User: Amid the leucines of this binding site sits a single arginine, on a helix of the target. The target is a DUF4274 domain-containing protein from Luteibacter, and the binder is an antibody Fv, numbered sequentially along each chain.
Target sequence: MHPDLTPDMPRSELHERLHDHNWDDGVALPQAVLDHANCDLPLALDAFWLADAYEALLGGIETTPFNAERLAFGRELAQRILAGHYPRTMTGFHPPLSRVQRYTFAKLGLPSIFLDDIPRAE
Starting design, VH and VL: VH: QVHLEESGGGLVKPGGSLRLSCVASGFTFSDYFMSWIRQAPGKGLEWLSYISRSGSSSSNADSMKGRFTISRDNARSSLYLQVHSLRVEDTAVYYCARGSRYSPLLLGNLEHWGQGTLVTVSS VL: QSALTQPPSASGTPGQRVTISCSGSSSNIRHYFVHWYQQLPGTAPKLLIYSNDDRPSGVPDRFSGSRSGTSASLAISGLRSEDEADYYCAAWDFLAWNAVFGTGTKVTVL
What does the antibody meet there?

Expert: These effects are what a structure prediction model expects, and real binding may differ. That arginine is the target's Arg75, and VL Trp97 lies against it, Leu57 and Gln79. VH CDR-H3 covers the target's Leu57, Leu58 and Leu108, while CDR-H2 reaches the loop at Glu62 and Thr63. VL CDR-L1 and CDR-L3 cover Leu82, Gly109 and Pro111.

User: Start with VH S103Y/VL H31Y, in CDR-H3 and CDR-L1. How does that mutant do?

Expert: It comes out far behind in the prediction, so the starting design remains the best design so far. There, VH Ser103 hydrogen-bonds to the backbone of the target's Leu108, and VL His31 packs against Leu82 and Pro111. Neither new tyrosine is placed confidently. Tyrosine is much larger than serine, so crowding at 103 may contribute.

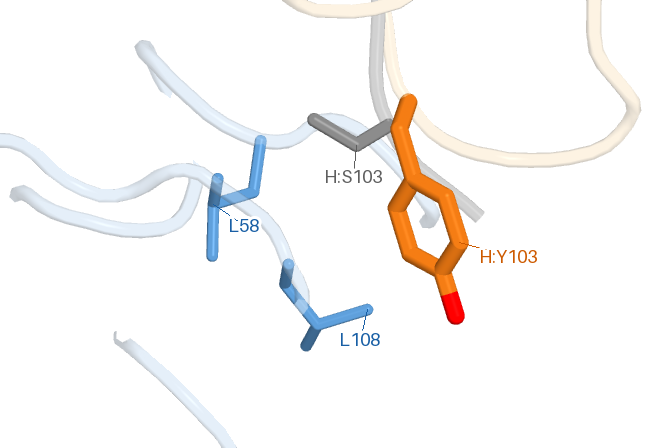
VH S103Y beside the target's Leu58 and Leu108 (blue), with the old side chain gray and the new one orange. Only one of the repeated predictions is pictured each time, with dashes for its possible hydrogen bonds; a bond that most other predictions lack is treated as absent in the text.

User: And VH F33Y/VL F94L, in CDR-H1 and CDR-L3?

Expert: Predicted binding is greatly reduced, and the starting design stays in front. VH Phe33 rests on the target's Gly59. VL Phe94 packs on Leu82 and Ala83, while its backbone hydrogen-bonds to Gln79. The model is unsure where either replacement goes. Leucine lacks the flat aromatic face of phenylalanine, which may matter at 94.

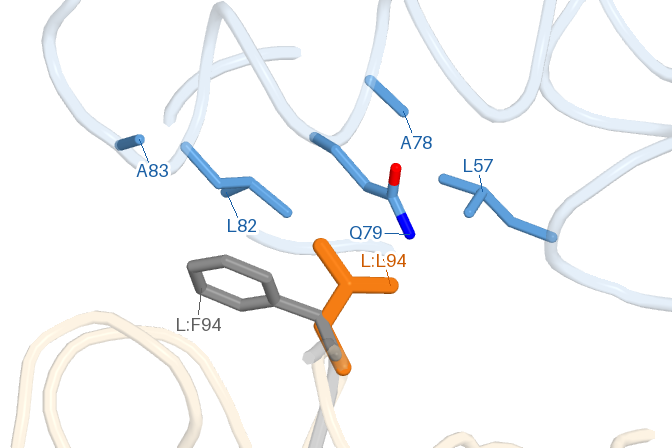
VL F94L near the target's Leu57, Ala78, Gln79, Leu82 and Ala83.

User: Next is VH P104Y/VL W97R, one mutation in each CDR3.

Expert: This mutant is predicted to destabilize the complex strongly, so nothing is carried forward. VH Pro104 sits on the target's Leu57 and Leu58, and VL Trp97 covers Leu57, Arg75 and Gln79. Neither new side chain has a reliable position. A likely problem is charge: VL Arg97 would bring a second positive group towards the target's Arg75.

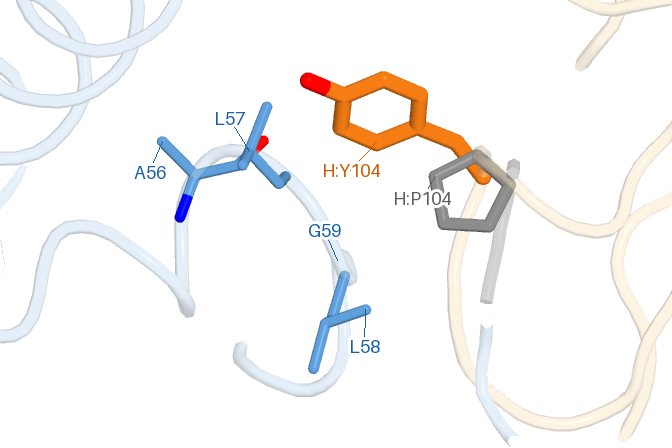
VH P104Y laid onto the earlier design's pose, with the target's Ala56, Leu57, Leu58 and Gly59.

User: What about VH S57Y/VL Y32R, in CDR-H2 and CDR-L1?

Expert: It falls far behind in the prediction, leaving the starting design as the reference. VH Ser57 only grazes the target's Thr63, whereas VL Tyr32 packs on Pro111. The new contacts can't be read with confidence. Arginine replaces an aromatic ring with a charge, which may suit nonpolar Pro111 poorly.

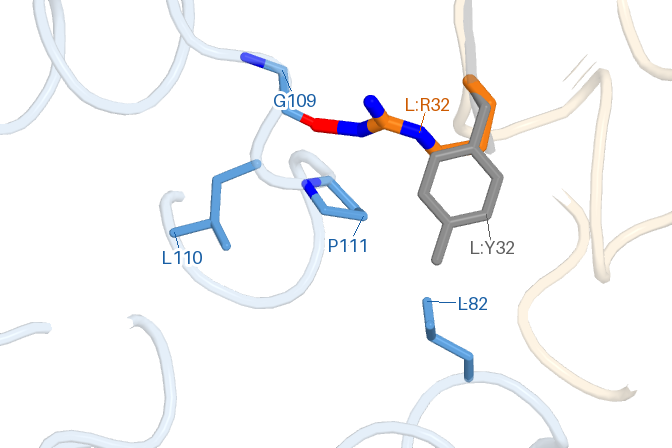
VL Y32R near the target's Leu82, Gly109, Leu110 and Pro111.

User: Now VH S103T/VL W97Y, again in the two CDR3 loops?

Expert: Predicted binding is reduced, though less drastically, and the best design so far is unchanged. VH Ser103 gives up its place beside the target's Leu108 to threonine, and VL Trp97 gives up its place over Leu57, Arg75 and Gln79 to tyrosine. Both replacements are poorly resolved. Tyrosine is smaller than tryptophan, so it may cover less of this surface.

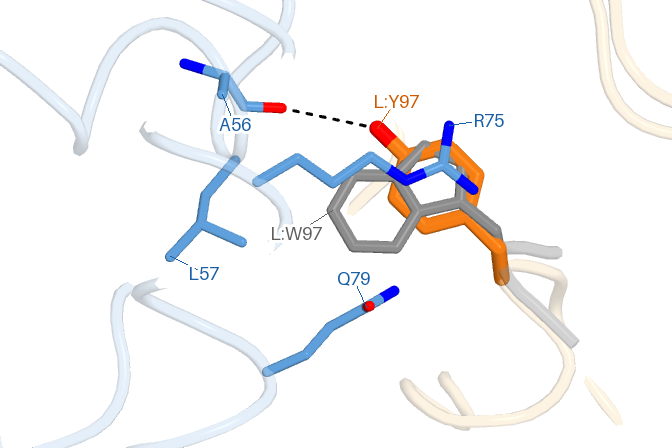
VL W97Y beside the target's Ala56, Leu57, Arg75 and Gln79.

User: How does VH S56H/S103Y fare, with mutations in CDR-H2 and CDR-H3?

Expert: This one also comes out behind, so the starting design is kept. Each serine makes a side-chain hydrogen bond to target backbone: Ser56 at Thr63, Ser103 at Leu108. The model doesn't settle either new side chain, so the fate of those bonds is unclear. Both replacements are bulkier, which may strain small sites.

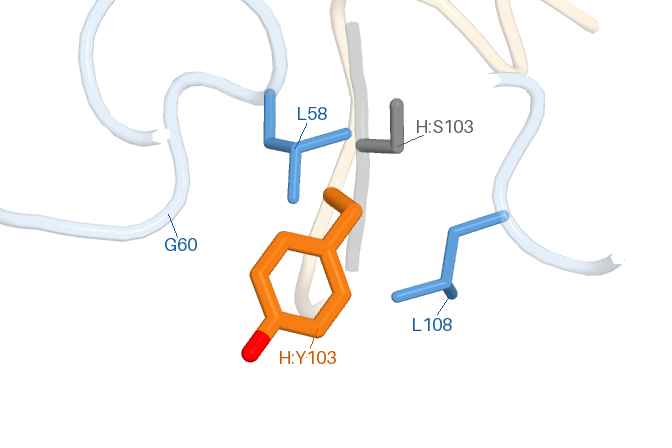
VH S103Y near the target's Leu58, Gly60 and Leu108.

User: Try VL Y32G/N52D, in CDR-L1 and CDR-L2.

Expert: Predicted binding is greatly improved, and this mutant becomes the best design so far. VL Tyr32 leaves the target's Pro111, and Gly32 makes no steady contact; position 52 has none before or after. Elsewhere, VL Phe94 gains Pro111 but loses Ala83, VH Leu105 gains Leu58, and VH Ser103 now packs on Leu108. Perhaps removing the bulky ring lets neighbours settle, but the two mutations aren't separated.

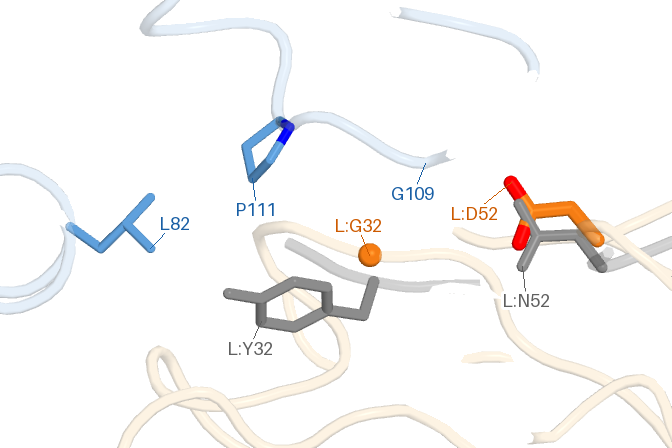
VL Y32G/N52D with the target's Leu82, Gly109 and Pro111.

User: On that new background, what does VH L106F/VL F33Y do, in CDR-H3 and CDR-L1?

Expert: It is predicted to destabilize the complex strongly, so the Gly32/Asp52 design is retained. VH Leu106 packs on the target's Leu108, and VL Phe33 on Gly109. Neither replacement has a trustworthy pose. Phenylalanine is larger than leucine, and tyrosine adds a polar hydroxyl; either change could be unwelcome.

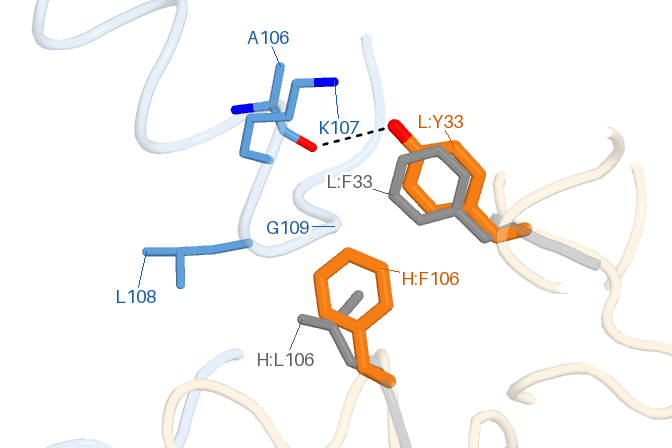
VH L106F/VL F33Y near the target's Ala106, Lys107, Leu108 and Gly109.

User: And VH S56D/L106A, in CDR-H2 and CDR-H3?

Expert: The prediction puts it far behind, and the best design so far holds. VH Ser56 lightly touches the target's Glu62 and Thr63 in this background; Asp56 packs against Glu62, placing two negative charges close together. Ala106 loses the steady contact with Leu108. VL Trp97 gains Ala56, but that doesn't rescue the mutant. Charge repulsion is one plausible cause.

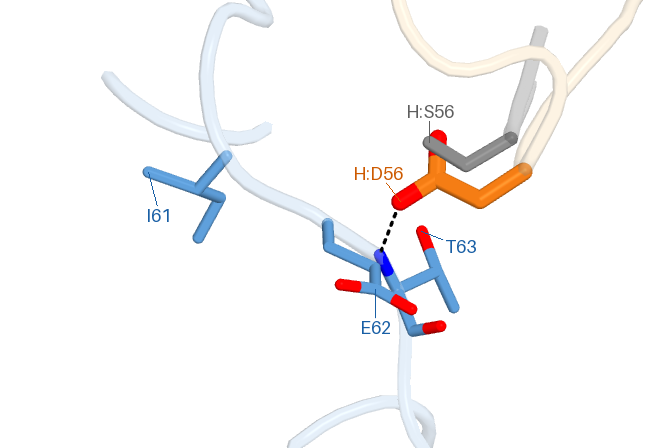
VH S56D beside the target's Ile61, Glu62 and Thr63.

User: Consider VH F33D/S103F, in CDR-H1 and CDR-H3.

Expert: Predicted binding drops sharply, so neither mutation is kept. VH Phe33 lightly touches the target's Leu58 and Gly59, while VH Ser103 both packs on Leu108 and hydrogen-bonds to its backbone. The replacements can't be placed reliably. Phenylalanine has no side-chain group to make that hydrogen bond, a probable cost at 103.

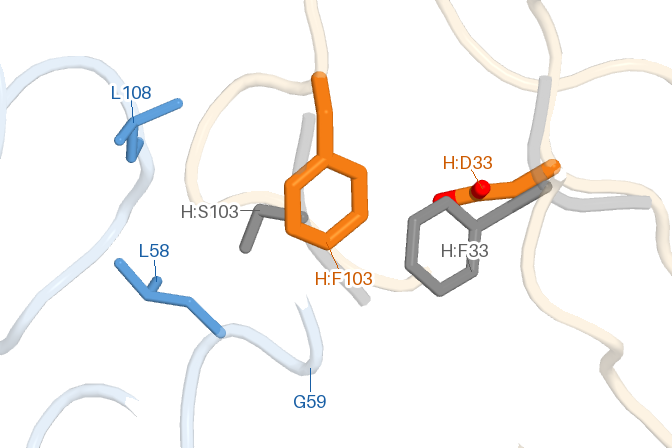
VH F33D/S103F laid onto the earlier design's pose, with the target's Leu58, Gly59 and Leu108.

User: What happens with VH Y102L/L106H, both in CDR-H3?

Expert: The mutant comes out behind in the prediction, and the Gly32/Asp52 design stays best. Yet VH Leu102 still packs on the target's Leu108, and His106 does too, adding side-chain hydrogen bonds to the backbone of Lys107 and Leu108. VH Ser103 shifts its packing from Leu108 to Leu58. These contacts don't clearly explain the loss.

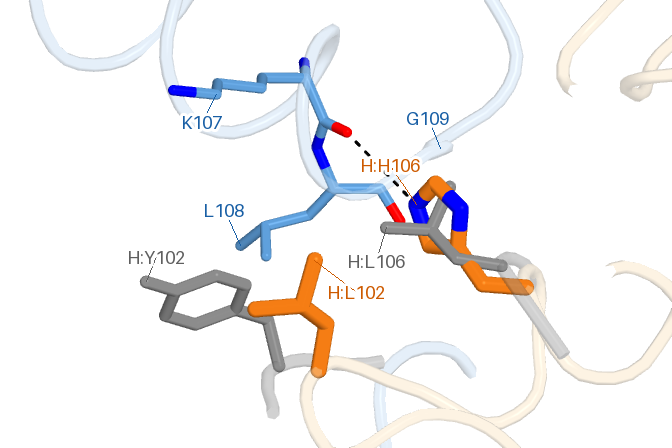
VH Y102L/L106H near the target's Lys107, Leu108 and Gly109.

User: Then VH R101Q/P104R, also in CDR-H3?

Expert: It comes out far ahead and becomes the best design so far. VH position 101 has no steady target contact either way. Where Pro104 packs on the target's Leu58, Arg104 packs on Leu57 and Leu58, and its side chain hydrogen-bonds to the backbone of Ala56 and Leu57; a backbone-to-backbone bond joins it to Leu58. VH Leu105 gains Leu110, and VL Trp97 trades Gln79 for Ala56. Arginine's long, polar-tipped side chain plausibly helps, though R101Q isn't tested alone.

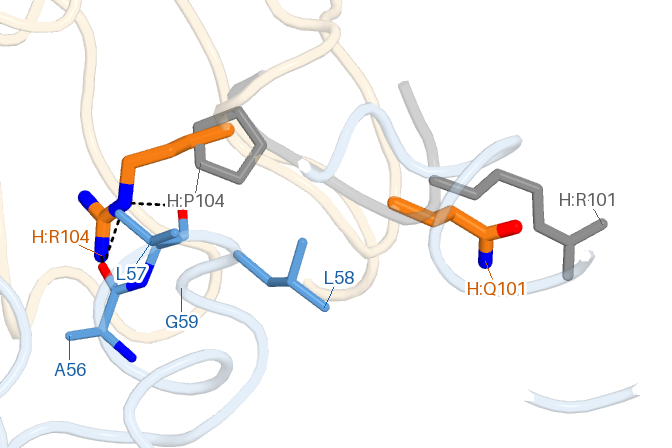
VH R101Q/P104R with the target's Ala56, Leu57, Leu58 and Gly59.

User: With both sets of mutations in place, how does VH L105I/L106P do, in CDR-H3?

Expert: It is predicted to destabilize the complex strongly, so both leucines stay. VH Leu105 packs on the target's Leu57, Leu58, Gly109 and Leu110, and Leu106 on Leu108. The new side chains aren't confidently positioned. Proline's rigid backbone may disturb the loop, but the pair can't be untangled.

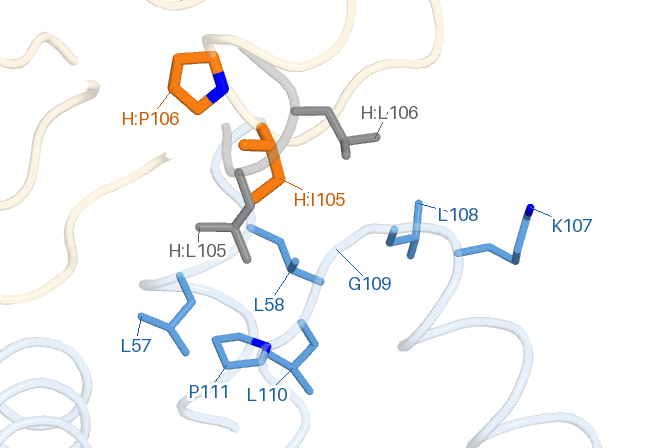
VH L105I/L106P near the target's Leu57, Leu58, Lys107, Leu108, Gly109, Leu110 and Pro111.

User: And VH S56T/VL W97Y, in CDR-H2 and CDR-L3?

Expert: Predicted binding is reduced, and the best design so far is unchanged. VH Ser56 hydrogen-bonds to the backbone of the target's Thr63; Thr56 packs on Glu62 instead, and VH Ser54 loses its own contact there. VL Tyr97 gains a side-chain hydrogen bond to the backbone of Ala56 and keeps Arg75, but no longer packs on Leu57. Lost nonpolar cover may outweigh the new bond.

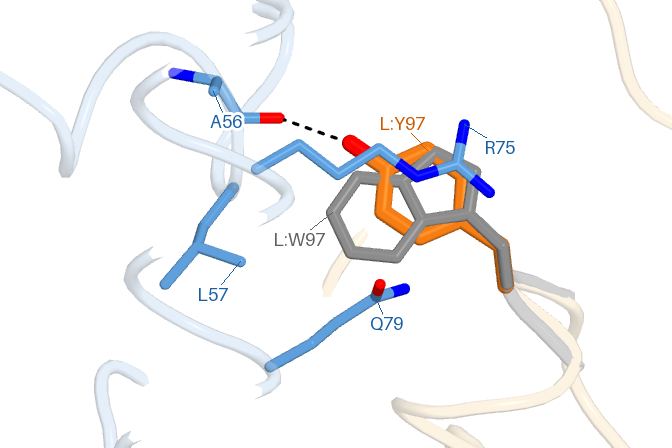
VL W97Y beside the target's Ala56, Leu57, Arg75 and Gln79.

User: Which design ends up best overall?

Expert: The one carrying VL Y32G/N52D and VH R101Q/P104R, predicted to be far ahead of the start.
Best design, VH and VL: VH: QVHLEESGGGLVKPGGSLRLSCVASGFTFSDYFMSWIRQAPGKGLEWLSYISRSGSSSSNADSMKGRFTISRDNARSSLYLQVHSLRVEDTAVYYCARGSQYSRLLLGNLEHWGQGTLVTVSS VL: QSALTQPPSASGTPGQRVTISCSGSSSNIRHGFVHWYQQLPGTAPKLLIYSDDDRPSGVPDRFSGSRSGTSASLAISGLRSEDEADYYCAAWDFLAWNAVFGTGTKVTVL

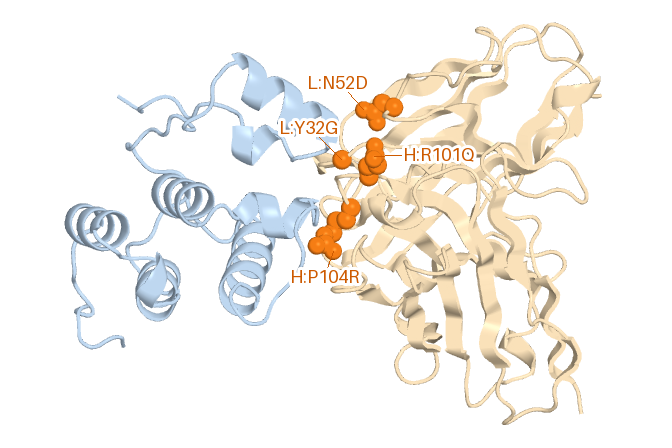
The whole complex, target pale blue and binder pale orange, with the side chains that differ from the start as orange spheres.

User: So what does this target want from a binder?

Expert: The predictions favor nonpolar side chains over the leucine-rich surface: VH Leu105 across Leu57, Leu58 and Leu110, VH Leu106 on Leu108, and VL Trp97 over Ala56, Leu57 and Arg75. Aromatic residues are favored at VH 33, VL 33 and VL 94. At VH 103, every larger replacement falls behind, so a small serine bonding to Leu108's backbone looks preferable. Serine also looks best at VH 56, where a negative charge would face Glu62.

VH 104 appears to welcome a long side chain that can both pack and hydrogen-bond to exposed backbone, and VL 32 seems to tolerate having no side chain. Avoid arginine at VL 97, near Arg75, and be wary of tyrosine there. Most of these mutations were tested in pairs, so each position's share remains uncertain.